# Fitting a nanobody to the flagellar protein FliT

The starting design was a 125-residue nanobody set against FliT from Aeromonadaceae.

Target sequence: MTPLDELSELDTRLLAALQQPDSLEPGWLDQQLARRAALLARVIEQAQVSAEQASELVARSRRVKEAAEQTRQWFADRLARMQKGRRSVKAYQNIKRNQE

Starting nanobody: QVQLQESGGGLVQAGGSLRLSCAASGHTYSIFNMGWFRQAPGKEREFVGAINLGPGSTSYADSVKDRFTISRDNAKNTVYLEMNNLKPEDTAVYYCAASKLLYAALSAPEDYDYWGQGTQVTVSS

Computed backbone of the complex, before any changes:
Amino acid sequence: MTPLDELSELDTRLLAALQQPDSLEPGWLDQQLARRAALLARVIEQAQVSAEQASELVARSRRVKEAAEQTRQWFADRLARMQKGRRSVKAYQNIKRNQE
Amino acid sequence: QVQLQESGGGLVQAGGSLRLSCAASGHTYSIFNMGWFRQAPGKEREFVGAINLGPGSTSYADSVKDRFTISRDNAKNTVYLEMNNLKPEDTAVYYCAASKLLYAALSAPEDYDYWGQGTQVTVSS
Repeated sequence: MTPLDELSELDTRLLAALQQPDSLEPGWLDQQLARRAALLARVIEQAQVSAEQASELVARSRRVKEAAEQTRQWFADRLARMQKGRRSVKAYQNIKRNQE
Repeated sequence: QVQLQESGGGLVQAGGSLRLSCAASGHTYSIFNMGWFRQAPGKEREFVGAINLGPGSTSYADSVKDRFTISRDNAKNTVYLEMNNLKPEDTAVYYCAASKLLYAALSAPEDYDYWGQGTQVTVSS
């Protein structure tokens, strides 16, 4: 399996898991992003990516970045609820959407 | 930034089937959920069902559960609504919607950022 194939499989699993945040530990996300960075470095080192593959990879990387940002905000909001008050996942999502 | 185009609407006899399509274009990397809504004359826009674009989990309004199925084709950025055993009460304009929100089970219109123009479905008796 090529590094590009491994990266695509990792991104598929990562994006699916991020849509179910209740089952995730905060350290898990950082671990997956570190693994992703290592795979991406191998892909770049091989320099055997077509223009179409590069375009798809750029688009998928933006998607991963956006999902990770929303997930980190979800964890931050959950921590704040536990310490100082309550906010629902829906309220957090609405705040994030309105800021864009 | 994201455009949605519904297709596949039309006239169908009661008991029949129809498949709607919704093609997404533009900044599709920014949407994580898509849904279907419908609006009959004189009524409020009603949730039909939704799919999250990661795991593919689906949810449906009780009135269409077991008759309607949502699926996707990620290669084409297209989501489908397969409607079976149609009833005259299903007559409505059907709208596709997309959300920047990551999390599933978005049944309120306010959770959706982008909307299509709608496609008419008419179910005759």

Residues are numbered sequentially along each chain, not by an antibody scheme. All structures and outcomes here were computed, not measured.

In CDR1, Tyr29 rested on FliT Arg62, the Ile31 backbone hydrogen-bonded to FliT Arg63, and Phe32 lay across FliT Arg63, Glu66 and Ala67. CDR2 gathered around FliT Ala16 and Gln19. In CDR3, Leu102 and Tyr103 lay against the target's helices, while acidic residues reached FliT Lys90 and Arg97. Every mutation below was made in the nanobody, on the running best.

## Step 1. Pro55 to Ser, Lys100 to Tyr

Together, Pro55 to Ser and Lys100 to Tyr were predicted to be very damaging. Pro55 had touched FliT Ala16 and Gln19, and the Lys100 backbone had bonded to FliT Gln70. The variant could not be placed reliably, and neither mutation could be singled out.

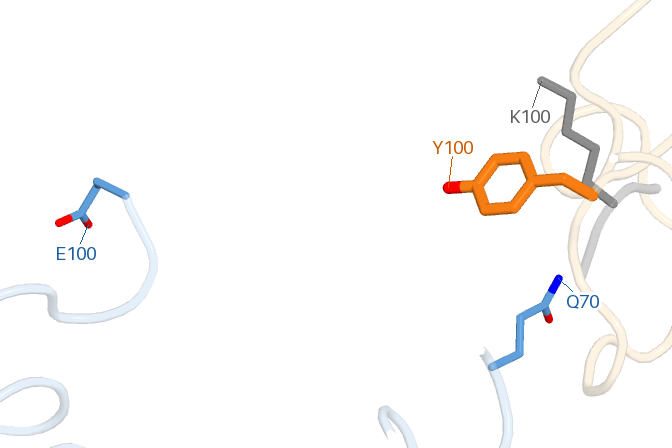
Lys100 to Tyr near FliT Gln70 and Glu100, with the old side chain gray, the new one orange and target residues blue. Each close-up shows one of several predicted models, with close polar atoms joined by dashes; a bond that most other predictions lack is treated as absent in the text.

## Step 2. Ser99 to Leu

Ser99 to Leu scored far below the starting design. Serine had only grazed FliT Arg97, so lost contacts hardly explained why no convincing complex emerged. The larger side chain may have crowded the base of CDR3.

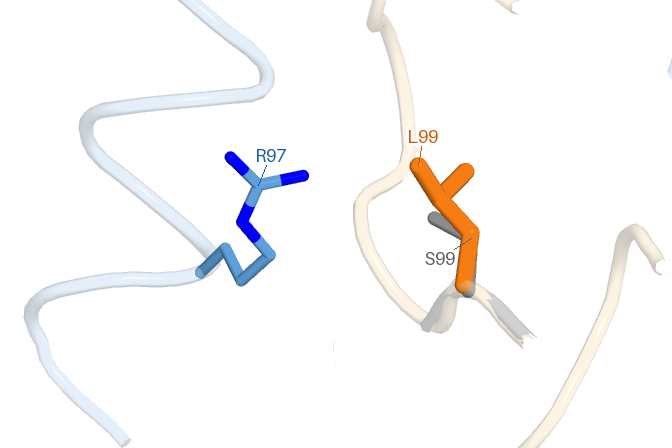
Ser99 to Leu, overlaid on the earlier pose, near FliT Arg97.

## Step 3. Leu102 to Ser, Glu110 to Gln

With Leu102 to Ser and Glu110 to Gln, the nanobody was expected to be a much weaker binder. Its placement became uncertain. Leucine had nestled among FliT Leu18, Gln19, Ala67 and Gln70, a space that small, polar serine would probably fill poorly. Glu110, whose backbone had bonded to FliT Arg97, also lost its charge.

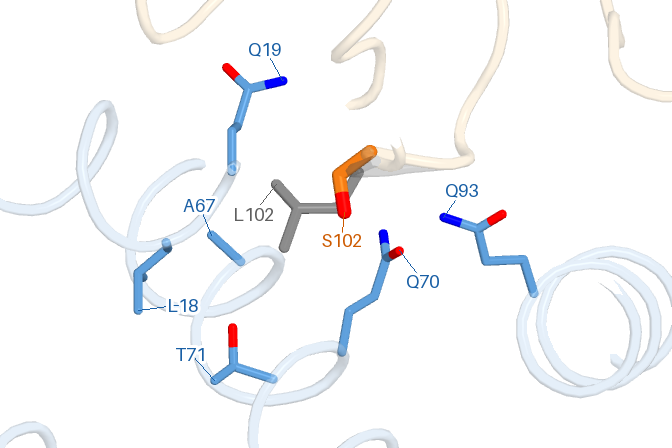
Leu102 to Ser, overlaid on the earlier pose, among FliT Leu18, Gln19, Ala67 and Gln70.

## Step 4. Phe32 to Asp, Lys100 to Asn

The pairing of Phe32 to Asp with Lys100 to Asn underperformed badly in silico and gave no dependable pose. Aspartate replaced a broad nonpolar ring with a negative charge near FliT Glu66, a plausible mismatch, though the change at 100 may have contributed.

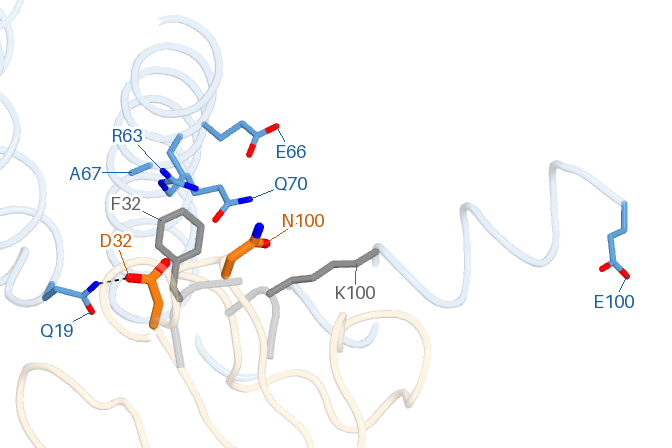
Phe32 to Asp and Lys100 to Asn near FliT Arg63, Glu66, Ala67 and Gln70.

## Step 5. Tyr29 to Lys

On its own, Tyr29 to Lys was predicted to be very harmful. The ring had lain against FliT Arg62, and without it the nanobody found no clear position. Aromatic rings pair well with arginine, whereas lysine probably brought like charges together.

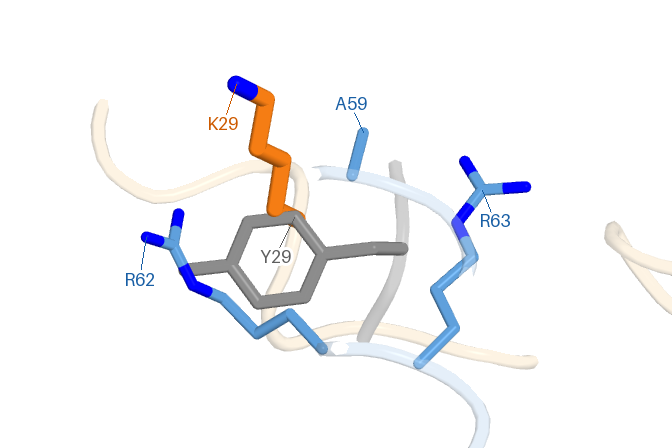
Tyr29 to Lys beside FliT Ala59, Arg62 and Arg63.

## Step 6. Leu102 to Arg, Asp113 to Gly

Combining Leu102 to Arg with Asp113 to Gly gave a design that scored far below the running best, with no trustworthy pose. A long, charged side chain may have suited leucine's partly nonpolar site poorly. Glycine also removed the acid that had formed a salt bridge with FliT Arg97.

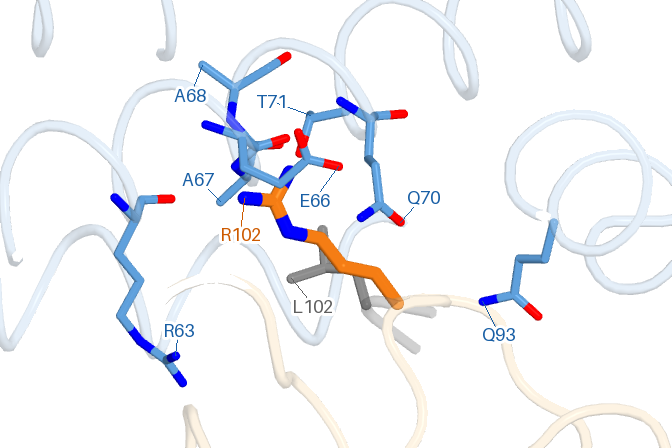
Leu102 to Arg, overlaid on the earlier pose, near FliT Glu66, Ala67, Gln70 and Thr71.

## Step 7. Tyr103 to Gly, Tyr112 to Trp

Tyr103 to Gly with Tyr112 to Trp was predicted to be highly damaging and left the binding position unresolved. Glycine removed the ring that had leaned on FliT Trp74. This seemed the likelier cause, since Tyr112 had no lasting target contact, but it was not isolated.

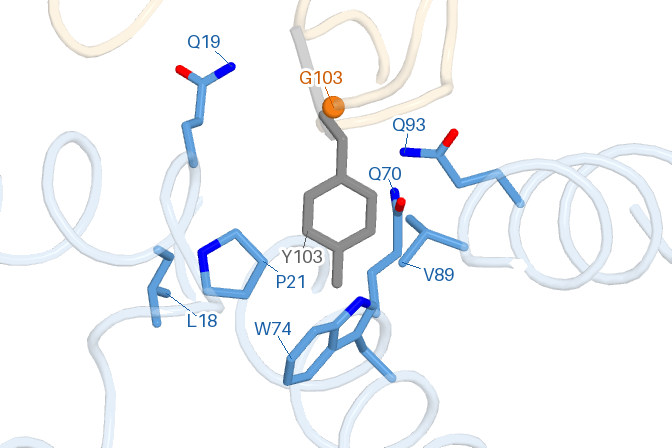
Tyr103 to Gly, overlaid on the earlier pose, near FliT Leu18, Pro21 and Trp74.

## Step 8. Phe32 to Leu, Asn52 to Phe

Phe32 to Leu and Asn52 to Phe together underperformed in silico, though less severely than the preceding variants. Again no reliable complex formed. Leucine may have covered less of FliT Arg63, Glu66 and Ala67, or the new ring may have crowded FliT Gln19, which Asn52 had touched.

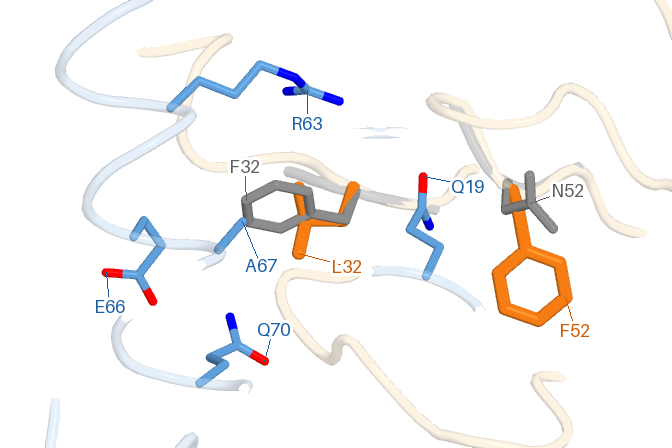
Phe32 to Leu and Asn52 to Phe, overlaid on the earlier pose, near FliT Gln19, Arg63, Glu66 and Ala67.

## Step 9. Pro55 to Arg

Pro55 to Arg was expected to make a much stronger binder, and this design became the running best. Arginine itself only brushed FliT Gln19 and Gln20. Elsewhere, Tyr103 gained hydrogen bonds to FliT Thr71 and the backbone of FliT Leu18, plus contact with FliT Gln70. Asn52 stopped packing against FliT Gln19, as did Leu102, which also left FliT Leu18. The benefit therefore seemed indirect, perhaps a resettling that seated Tyr103 better.

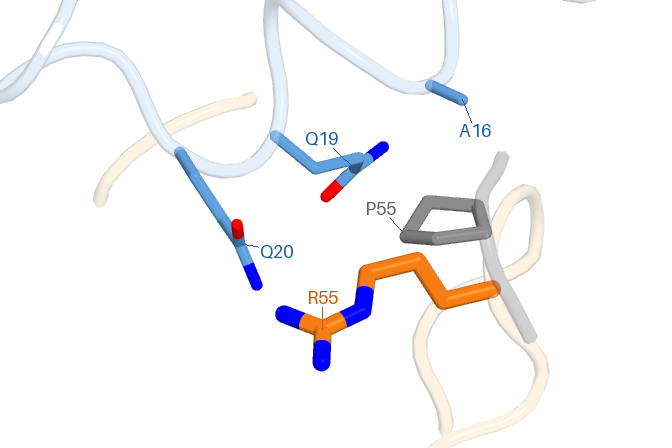
Pro55 to Arg beside FliT Ala16, Gln19 and Gln20.

## Step 10. Ala104 to Pro

Added to the Arg55 design, Ala104 to Pro was predicted to be very harmful. Alanine had made no consistent target contact and the variant had no credible pose, so the contacts offered no explanation. Proline restricts the backbone and may have disturbed CDR3 in this particular design.

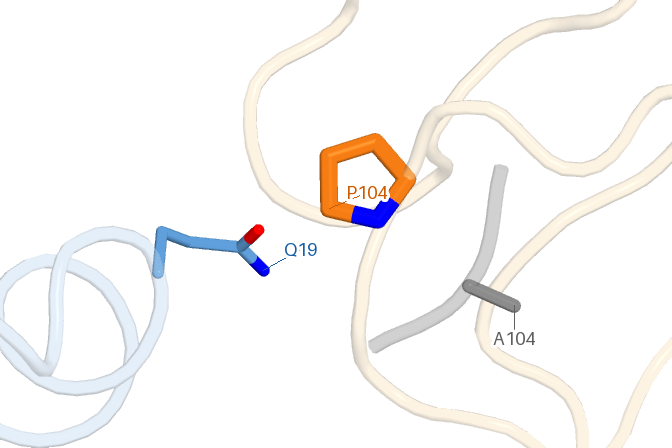
Ala104 to Pro, overlaid on the earlier pose, near FliT Gln19.

## Step 11. Ile31 to Asp, Phe32 to His

The variant carrying Ile31 to Asp and Phe32 to His scored far below the running best and could not be positioned with confidence. The Ile31 backbone had bonded to FliT Arg63, while Phe32 covered the neighboring helix surface. Making both more polar may have loosened this patch.

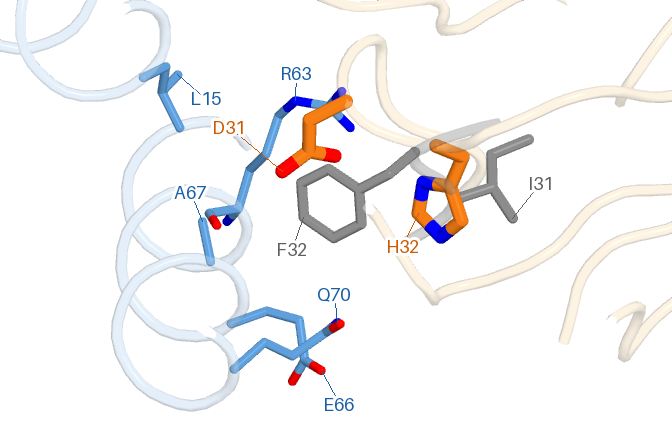
Ile31 to Asp and Phe32 to His, overlaid on the earlier pose, near FliT Arg63, Glu66 and Ala67.

## Step 12. Gly54 to Ile, Asp113 to Ala

Gly54 to Ile with Asp113 to Ala outperformed the running best in silico, and both were carried forward. Glycine had by now only skimmed FliT Gln19, whereas isoleucine pressed against both that residue and FliT Leu15. Asp113 had already lost steady contact with the target, and alanine made none. The new hydrophobic contact was thus the likelier source of the gain, which came although Tyr103 stopped touching FliT Gln70.

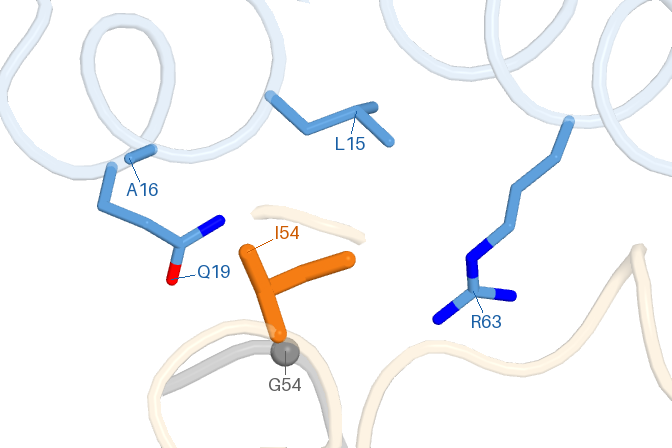
Gly54 to Ile beside FliT Leu15, Ala16 and Gln19.

## Step 13. Arg55 to Ile, Ser99 to Trp

Arg55 to Ile alongside Ser99 to Trp was predicted to be severely damaging. In the running best, Arg55 lay against FliT Ala16 and Gln19 and bonded to the former's backbone. Isoleucine kept only the packing on Ala16. Tryptophan, like the serine before it, had no regular target contact, but step 2 suggested that bulk at 99 could be responsible.

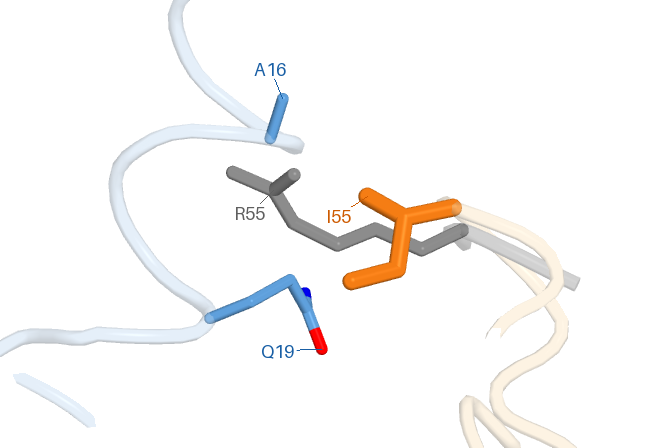
Arg55 to Ile beside FliT Ala16 and Gln19.

## Step 14. Leu102 to Thr

Leu102 to Thr alone was expected to give a far weaker binder. Threonine still touched FliT Ala67, and its backbone bonded to FliT Gln70 and now Gln19, but the packing against Gln70 disappeared. Tyr103 lost its bonds to FliT Leu18 and Thr71, and Arg55 came away from FliT Gln19. Leucine's size and nonpolar shape apparently helped hold the surrounding contacts in place.

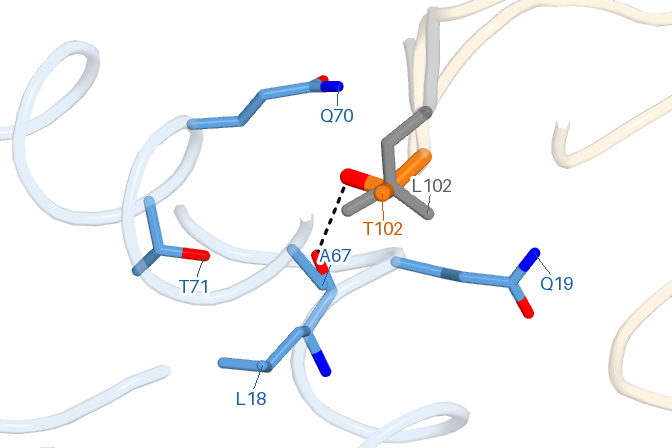
Leu102 to Thr among FliT Leu18, Gln19, Ala67, Gln70 and Thr71.

## Step 15. Arg55 to Ile, Ala104 to Pro

Arg55 to Ile combined with Ala104 to Pro was predicted to be advantageous, and the design became the running best. Isoleucine gave up arginine's hydrogen bond but lay against both FliT Ala16 and Gln19. Position 104 still had no stable target contact. Each mutation had appeared in an earlier setback, so context evidently mattered. The result cast further suspicion on Trp99 in step 13, but the contacts did not show why proline was now accepted.

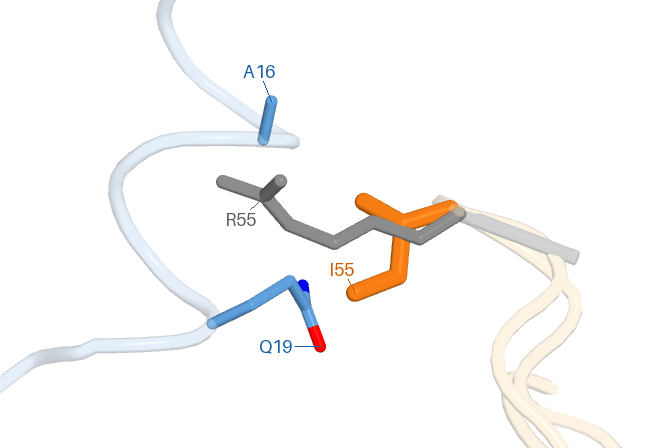
Arg55 to Ile next to FliT Ala16 and Gln19.

## Step 16. Ile55 to Tyr, Tyr103 to Arg

Ile55 to Tyr with Tyr103 to Arg scored far below the running best, yielding no well-defined complex. Ile55 had fitted against FliT Ala16 and Gln19. Tyr103 had packed against FliT Pro21 and Trp74 while bonding to FliT Thr71 and the Leu18 backbone. Arginine could probably not fill both roles, though the ring at 55 may also have hurt.

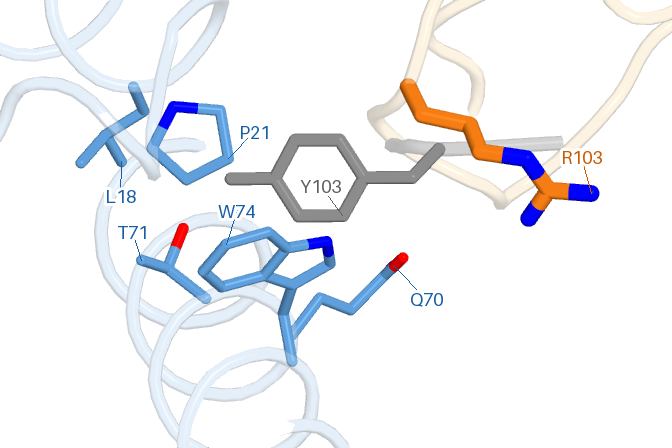
Tyr103 to Arg, overlaid on the earlier pose, among FliT Leu18, Pro21, Thr71 and Trp74.

## What FliT wants from a binder

The best design overall came from step 15 and carried Gly54 to Ile, Pro55 to Ile, Ala104 to Pro and Asp113 to Ala. It had a confidently modelled interface and was expected to be a much stronger binder than the start.

Final nanobody: QVQLQESGGGLVQAGGSLRLSCAASGHTYSIFNMGWFRQAPGKEREFVGAINLIIGSTSYADSVKDRFTISRDNAKNTVYLEMNNLKPEDTAVYYCAASKLLYPALSAPEDYAYWGQGTQVTVSS

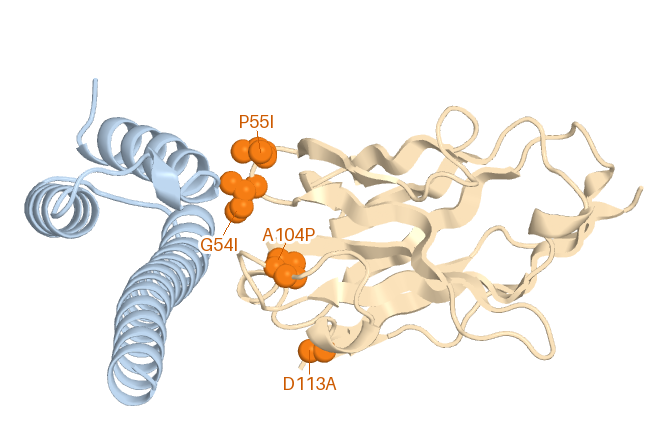
The final complex, with FliT pale blue, the nanobody pale orange and side chains that differ from the start as orange spheres.

The predictions favored aromatic and nonpolar side chains laid against FliT's helices. In CDR1, that meant Tyr29 on FliT Ala59 and Arg62, and Phe32 across FliT Arg63, Glu66 and Ala67. In CDR2, Ile54 and Ile55 covered FliT Leu15, Ala16 and Gln19, with Asn52 hydrogen-bonded to the last. In CDR3, Leu102 fitted against FliT Ala67 and Gln70, and Tyr103 supplied both a ring for FliT Pro21 and Trp74 and hydrogen bonds to FliT Leu18 and Thr71. Backbone bonds tied nanobody positions 29 and 31 to FliT Arg63, and 100 and 102 to FliT Gln70. The initial salt bridges to FliT Lys90 and Arg97 were absent from the final model.

The predictions argued most directly against lysine at 29, a small polar residue at 102 and bulk at 99. Replacing Phe32, Lys100 or Tyr103 also fared poorly, though only in paired mutations. Proline at 104 was favored only in a design that also held Ile54, Ile55 and Ala113.